Client: The target is a c-type cytochrome from Xanthomonadales: MTTVPARRPAAKATEKSMKANRLFGPLVLAALSSTFLGVASGASAQAGSTPADPVAQVEERKANFKTLGRAMNTLDTFVKGEGGTAEDARAAAATLAETGRRIGDWWPEGTAVGVGDSEAKPEIWTNKAEFLALQKRFEATLPGLVQAAATGDRARIGAALNAVGRECGACHDSYKLD

The starting minibinder is: MTRSELVAELREILRRAGDPEAEAELDRRFGRADDDDEPWKRWLDAFPLTEFIDELDLPPSVRAEMLEAVRRFAKAS

Co-folded model of the target and the binder:
């Protein structure tokens, strides 16, 4: 009964679905892997310093945020009694914590608004100490969420989820483009 | 704008676009009245609506109208 857009199987964009992939073009991927081969050697010494793919970095960051958002929705649905099991909530909390603990790695230089679909304000990089403080506050909420989820208690999970959510909002208010 | 008002606006957009299945699914997933006063929950409420819109294969102008409505809601306090 679900009418899939395009009616195509999970295959893919038979219809200009998310142009982003098209804009990357195979060149980005192919060039990435082959272009540096000449050196071979050591090879992978390509200095990982190449910010050669900032659009891909933006997409990876956005995918990570989608993972967080889905986990938060799973938890919220469970807390409200609208679906999901205690096991689903525990798994969502673990996913949220595991993914969220890496949030500090998602902000390479050169990925502010204007790069791909980035919504990140430049202040993330010009106000680094303030941004780091918010990052650490967010990270600090994650153990409590995991602990609450382990109890299966909707009220405790809800309180812990609110703590996580307030830190998400605080960061968004200062550093996310509308 | 409240969450309930946003959902009603999205429903009307889908009705005008002639997509009764999407309209029914919107109501099934988001038709419950449950607006929390916590400021951060506007973002949480908006996120699954944005994903829902992205799951649909809508004409670009319809998608843009729906996404704009969601953005206005997420920004209003």
């Amino acid at each position: 009964m679900t009418t899939v857009p395009a009616r195509r199987p999970a295959a893919k964009a038979t219809e200009k679905s998310m142009k982003a992939n098209r804009l990357f073009g195979p060149l980005v991927l192919a060039a990435l892997s082959s272009t540096f081969l000449g050196v071979a050697s050591g090879a992978s010494a390509q200095a990982g310093s190449t910010p050669a793919d900032p659009v891909a970095q933006v997409e990876e960051r956005k995918a990570n945020f989608k993972t967080l958002g889905r986990a938060m929705n799973t938890l919220d649905t469970f807390v409200k009694g609208e679906g999901g099991t205690a096991e689903d909530a525990r798994a969502a909390a673990a996913t949220l914590a595991e993914t969220g603990r890496r949030i500090g790695d998602w902000w390479p230089e050169g990925t502010a608004v204007g790069v791909g679909d980035s919504e990140a304000k430049p202040e993330i990089w010009t106000n680094k100490a303030e941004f780091l403080a918010l990052q650490k506050r967010f990270e600090a909420t994650l153990p409590g969420l995991v602990q609450a989820a382990a109890t299966g208690d909707r009220a405790r999970i809800g309180a812990a989820l609110n703590a996580v959510g307030r830190e998400c909002g605080a960061c968004h208010d200062s550093y996310k483009l509308d | 704008m409240t969450r309930s008002e946003l959902v009603a606006e999205l429903r009307e957009i889908l009705r005008r676009a002639g997509d009764p299945e999407a309209e029914a699914e919107l109501d099934r997933r988001f038709g419950r009245a449950d607006d929390d006063d916590e400021p951060w929950k506007r973002w949480l409420d908006a996120f699954p609506l944005t994903e829902f819109i992205d799951e649909l294969d809508l004409p670009p102008s319809v998608r843009a109208e729906m996404l704009e409505a969601v953005r206005r809601f997420a920004k209003a306090s």

Consultant: Every structure and effect here comes from comparing computed models, not from measurement.

Client: What does E51R in the binder do to predicted binding?

Consultant: It impairs it. The binder's Glu51, in helix 3, forms a salt bridge with target Arg70, whereas the mutant cannot be placed reliably on the target. Arginine probably turns that attraction into repulsion. The starting design remains the running best.

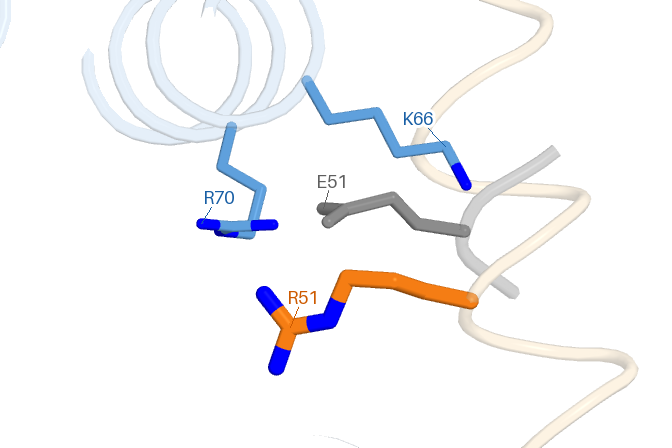
E51R near target Lys66 and Arg70, with the old side chain gray, the new one orange and target residues blue. These views use one predicted model apiece and draw its polar contacts as dashes; the text counts only contacts that most of the models share.

Client: Would you expect D57F to destabilise the complex?

Consultant: No, predicted stability stays about the same. The binder shifts, but neither aspartate nor phenylalanine at this loop position keeps hold of the target. The substitution is dropped.

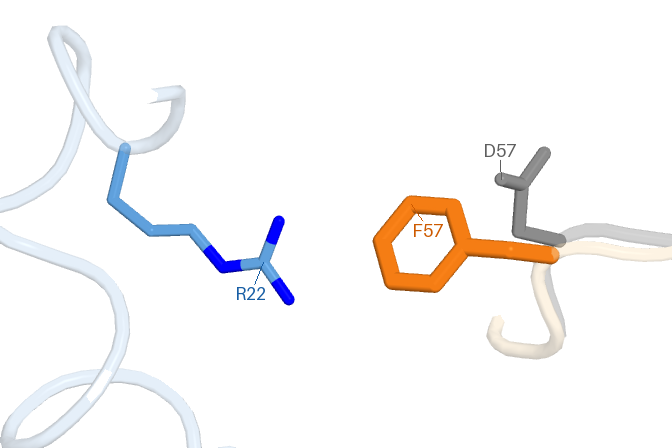
D57F and target Arg22, with the old binder laid onto the new pose.

Client: Does E38P with D45N hurt or help modelled binding?

Consultant: Neither. Binder loop residue 38 only grazes target Asn162 in either form, and position 45 in helix 3 has no lasting contact. As the binder moves, its Asp37 gains a salt bridge to target Lys80 and its Trp40 a hydrogen bond to target Asn162, while its Arg32 and Asp34 lose packing against target Glu82 and Lys80. These changes may cancel out, and neither substitution is kept.

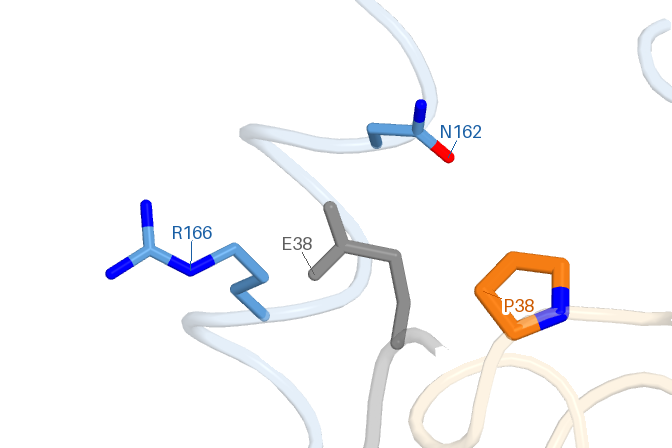
E38P near target Asn162 and Arg166.

Client: True or false: D34E with K41F strengthens predicted binding.

Consultant: False; it weakens, and no dependable bound arrangement emerges. In the running best, the binder's loop residue Asp34 pairs with target Lys80, and its helix 3 Lys41 with target Asp76. Glutamate preserves a charge while phenylalanine removes one, so K41F is the likelier cause, though the pair cannot prove it. Both are discarded.

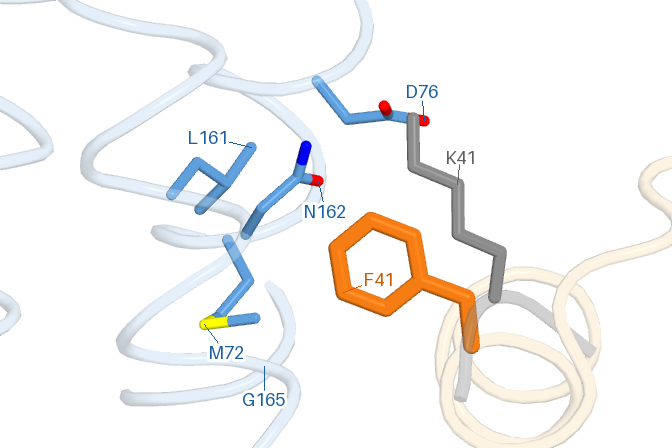
K41F near target Met72, Asp76, Leu161, Asn162 and Gly165.

Client: True or false: D34Y with P48L makes a weaker binder.

Consultant: False, it is predicted to be far stronger. The binder's Tyr34 gives up the salt bridge and only brushes target Lys80, but no longer puts a negative charge beside target Glu82. Its Leu48, in helix 3, rests against target Asn73 as proline did, and may suit the helix better. The binder resettles, its Glu38 and Trp40 gaining contacts with target Asn162 as its Leu44 leaves target Asp76. Either substitution could be responsible, and both enter the running best.

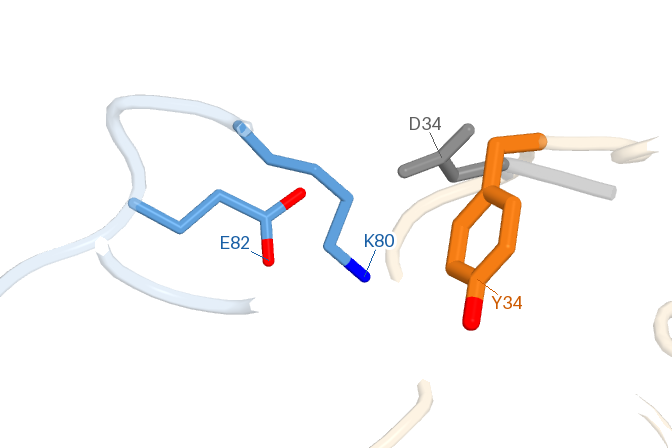
D34Y near target Lys80 and Glu82.

Client: Explain what D37E does to binding.

Consultant: It enhances predicted binding. The binder's Asp37, in a loop, has no steady partner, whereas Glu37 forms a salt bridge with target Lys80, probably thanks to its longer reach. With the accompanying shift, binder Tyr34 settles against Lys80 and hydrogen-bonds to target Glu82.

These gains appear to outweigh the costs: binder Glu37 and Lys41 lie near like charges on target Asp76 and Lys80 respectively, and binder Leu44 loses target Met72. This mutant becomes the running best.

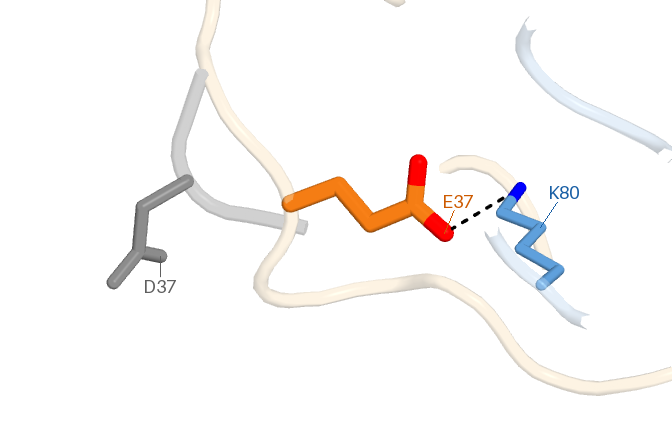
D37E and target Lys80, with the old binder laid onto the new pose.

Client: Would you expect D57V to destabilise the complex?

Consultant: No, computed stability hardly changes. Like aspartate and phenylalanine, valine finds no lasting partner from this loop. A shift brings binder Leu44 against target Gly69 without evident benefit, so the binder keeps Asp57.

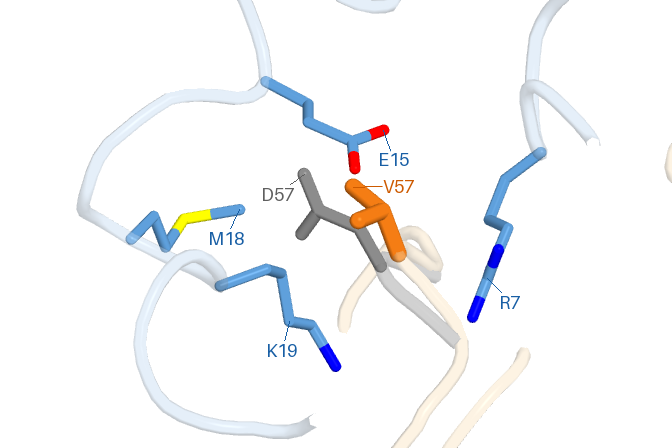
D57V and target Arg7, Glu15, Met18 and Lys19, with the old binder laid onto the new pose.

Client: Say whether combining L6A, D45N, A74V and K75R hurts or helps.

Consultant: It helps predicted binding. Binder positions 6, 45 and 74, in helices 1, 3 and 4, make no persistent target contact before or after. Its Arg75, in helix 4, lies against target Asp178 just as lysine did. However, the binder repositions, and its Arg42 gains a salt bridge to target Asp173. That may explain the gain, but no single substitution can take the credit. All four join the running best.

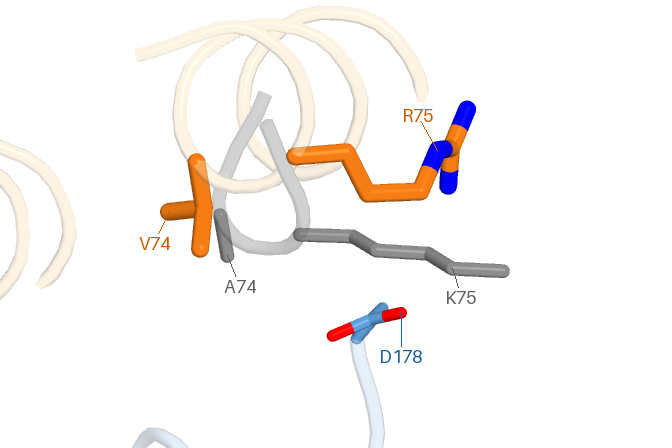
K75R and A74V with target Asp178.

Client: True or false: F47L strengthens binding.

Consultant: False; modelled binding gets weaker. The binder's Phe47, in helix 3, spreads across target Lys66, Gly69 and Arg70, while leucine reaches only Gly69. Glycine's lack of a side chain probably leaves a space that the broad ring covers better. Binder Leu44 also moves from target Asp76 to Gly69, and binder Arg71 loses target Asp178. Phenylalanine stays.

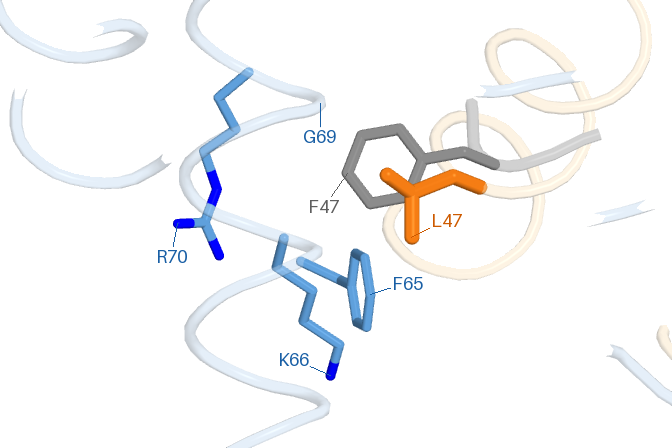
F47L near target Phe65, Lys66, Gly69 and Arg70.

Client: True or false: D19E, R32E, L44Y and R71Q together weaken binding.

Consultant: True, predicted binding is far weaker. The binder's loop residue Arg32 loses its salt bridge to target Glu82, which glutamate would tend to repel. In helix 4, its Gln71 only skims target Asp178, where arginine sat closely. Loop position 19 has no steady contact either way.

In helix 3, binder Tyr44 adds packing with target Met72 and hydrogen bonds to Asn73 and Asp76, yet binder Tyr34 loses target Glu82 and binder Trp40 loses target Leu161. New hydrogen bonds are thus no guarantee of a better design. The blame cannot be apportioned, and all four are dropped.

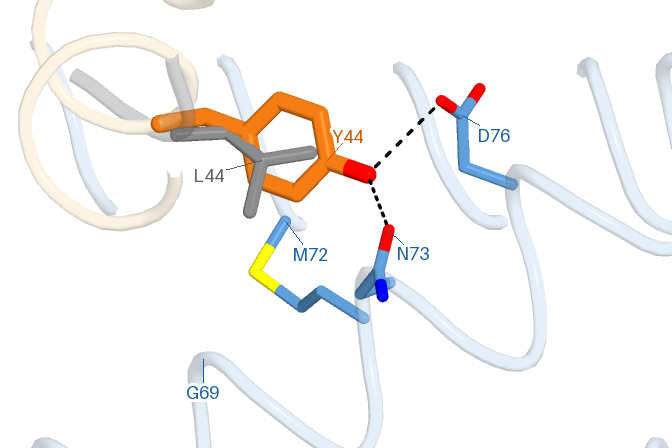
L44Y near target Gly69, Met72, Asn73 and Asp76.

Client: What do F47P, D54R, L56F and R71H do together?

Consultant: They greatly impair predicted binding. Binder Pro47 loses the ring's contacts with target Lys66, Gly69 and Arg70, and may distort helix 3. Binder His71 lets go of target Asp178, while positions 54 in helix 3 and 56 in a loop remain unengaged. The shifted binder also loses the bridge from its Glu51 to target Arg70, though its Leu44 regains target Met72. Given F47L, losing the ring plausibly contributes. The running best stands.

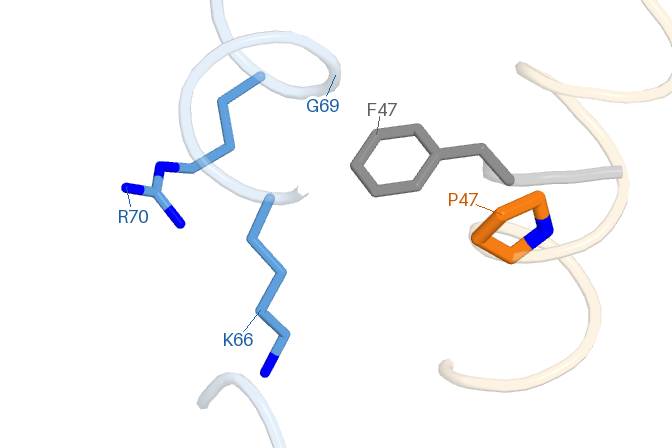
F47P near target Lys66, Gly69 and Arg70.

Client: Would you expect D54E to destabilise the complex?

Consultant: No, it is predicted to be about as stable. Binder Asp54 has no regular partner, and after a shift the longer glutamate merely brushes target Lys66, apparently too lightly to matter. It is not carried forward.

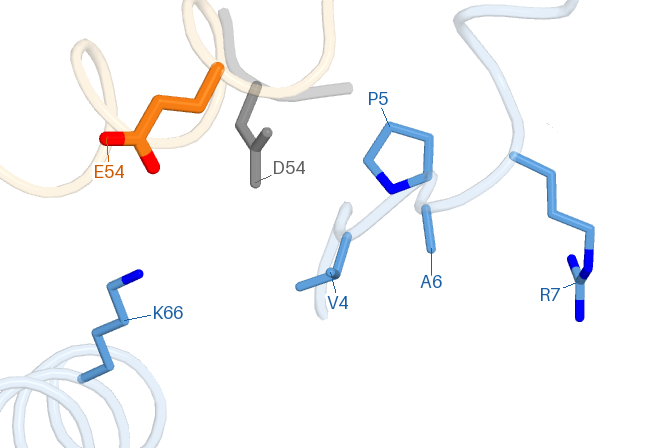
D54E with target Val4, Pro5, Ala6, Arg7 and Lys66.

Client: Does R42K hurt or help?

Consultant: Neither, by prediction. Although the binder shifts, lysine at this helix 3 position keeps the salt bridge to target Asp173, suggesting that either positive side chain serves. The running best retains arginine.

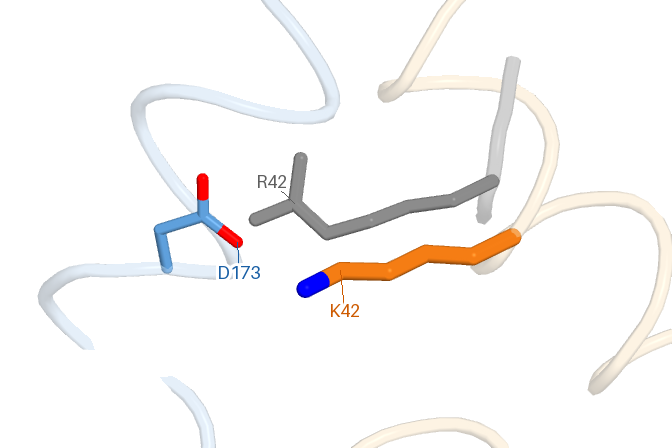
R42K near target Asp173.

Client: True or false: E38L, D54N, E55P and R71K together strengthen binding.

Consultant: False; expected binding falls. In the running best, binder Glu38 lies against target Asn162 and pairs with target Arg166. Leucine cannot form that salt bridge and scarcely meets Asn162, while binder Lys71 only grazes target Asp178. Binder positions 54 and 55 have no steady contacts, though proline could disturb helix 3. As the binder moves, its Arg32 loses packing with target Glu82, and its Tyr34 loses both its packing with target Lys80 and its hydrogen bond to Glu82. The causes are entangled, and none of these substitutions is kept.

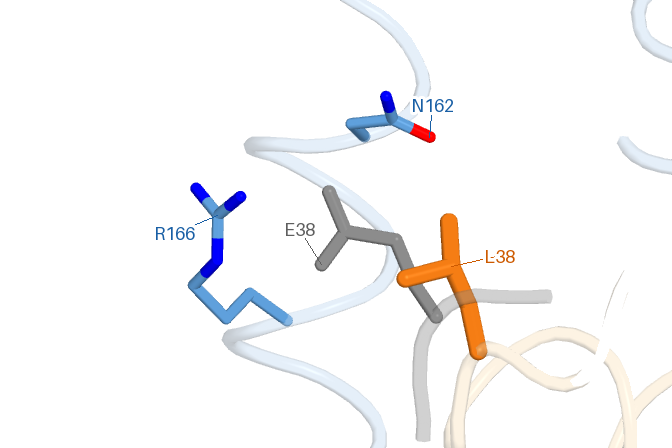
E38L near target Asn162 and Arg166.

Client: True or false: L44M with D54S makes a weaker binder.

Consultant: True, it is modelled as far weaker. Binder Leu44 sits against target Asn73 and Asp76; methionine keeps Asp76 but trades Asn73 for Met72. Position 54 stays unengaged. The binder shifts, losing the bridge from its Arg42 to target Asp173 and the contact from its Arg71 to target Asp178. Methionine may drive that movement, but D54S cannot be excluded. Both are dropped.

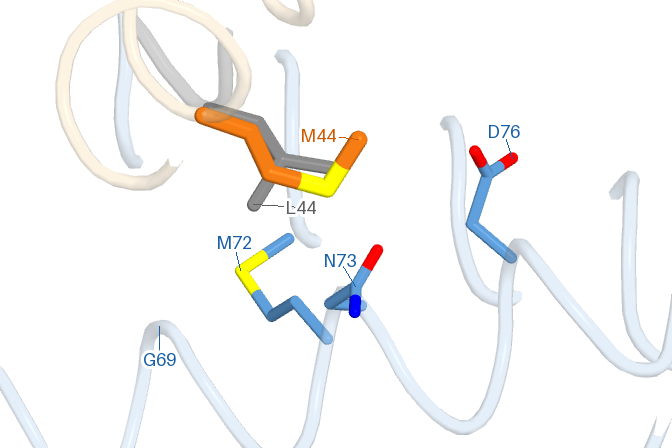
L44M near target Gly69, Met72, Asn73 and Asp76.

Client: Which design is best overall?

Consultant: The one carrying L6A, D34Y, D37E, D45N, P48L, A74V and K75R. It is predicted to bind far better than the start, with a confidently modelled interface: MTRSEAVAELREILRRAGDPEAEAELDRRFGRAYDDEEPWKRWLNAFLLTEFIDELDLPPSVRAEMLEAVRRFVRAS

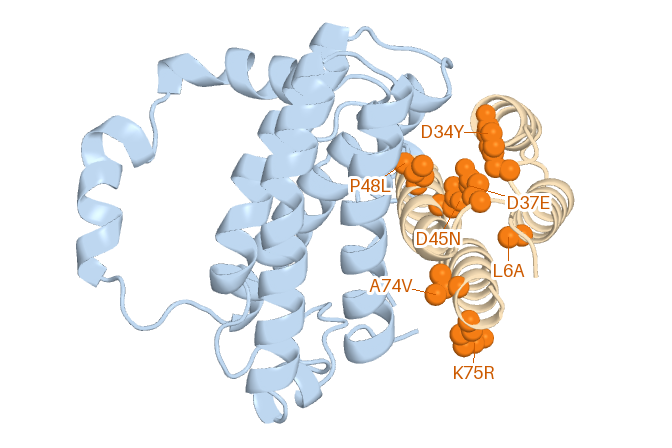
The final complex, with the target pale blue, the binder pale orange and side chains that differ from the start as orange spheres.

Client: What does this target want from a binder?

Consultant: The predictions favor a helix that lays large nonpolar side chains on the target's helical surface. The clearest case is the binder's aromatic Phe47 over target Lys66, Gly69 and Arg70, with its Leu44 and Leu48 around target Asn73. Its Trp40 contacts target Met72 and the helix around Gly165, and its Trp43 meets target His172, Asp173 and Lys176, though no mutant tests either tryptophan.

Around that core, they favor complementary charges: binder Glu37, Glu38 and Glu51 facing target Lys80, Arg166 and Arg70, and binder Arg32, Lys41 and either arginine or lysine at 42 facing target Glu82, Asp76 and Asp173. Binder Tyr34 hydrogen-bonds to target Glu82, and binder Arg71 and Arg75 rest against target Asp178.

They disfavor reversing the charge at binder position 51 or giving up the ring at 47. Less certainly, since the evidence comes from combined substitutions, they disfavor replacing binder Leu44 or Arg71, breaking the surrounding salt bridges, or putting proline in helix 3.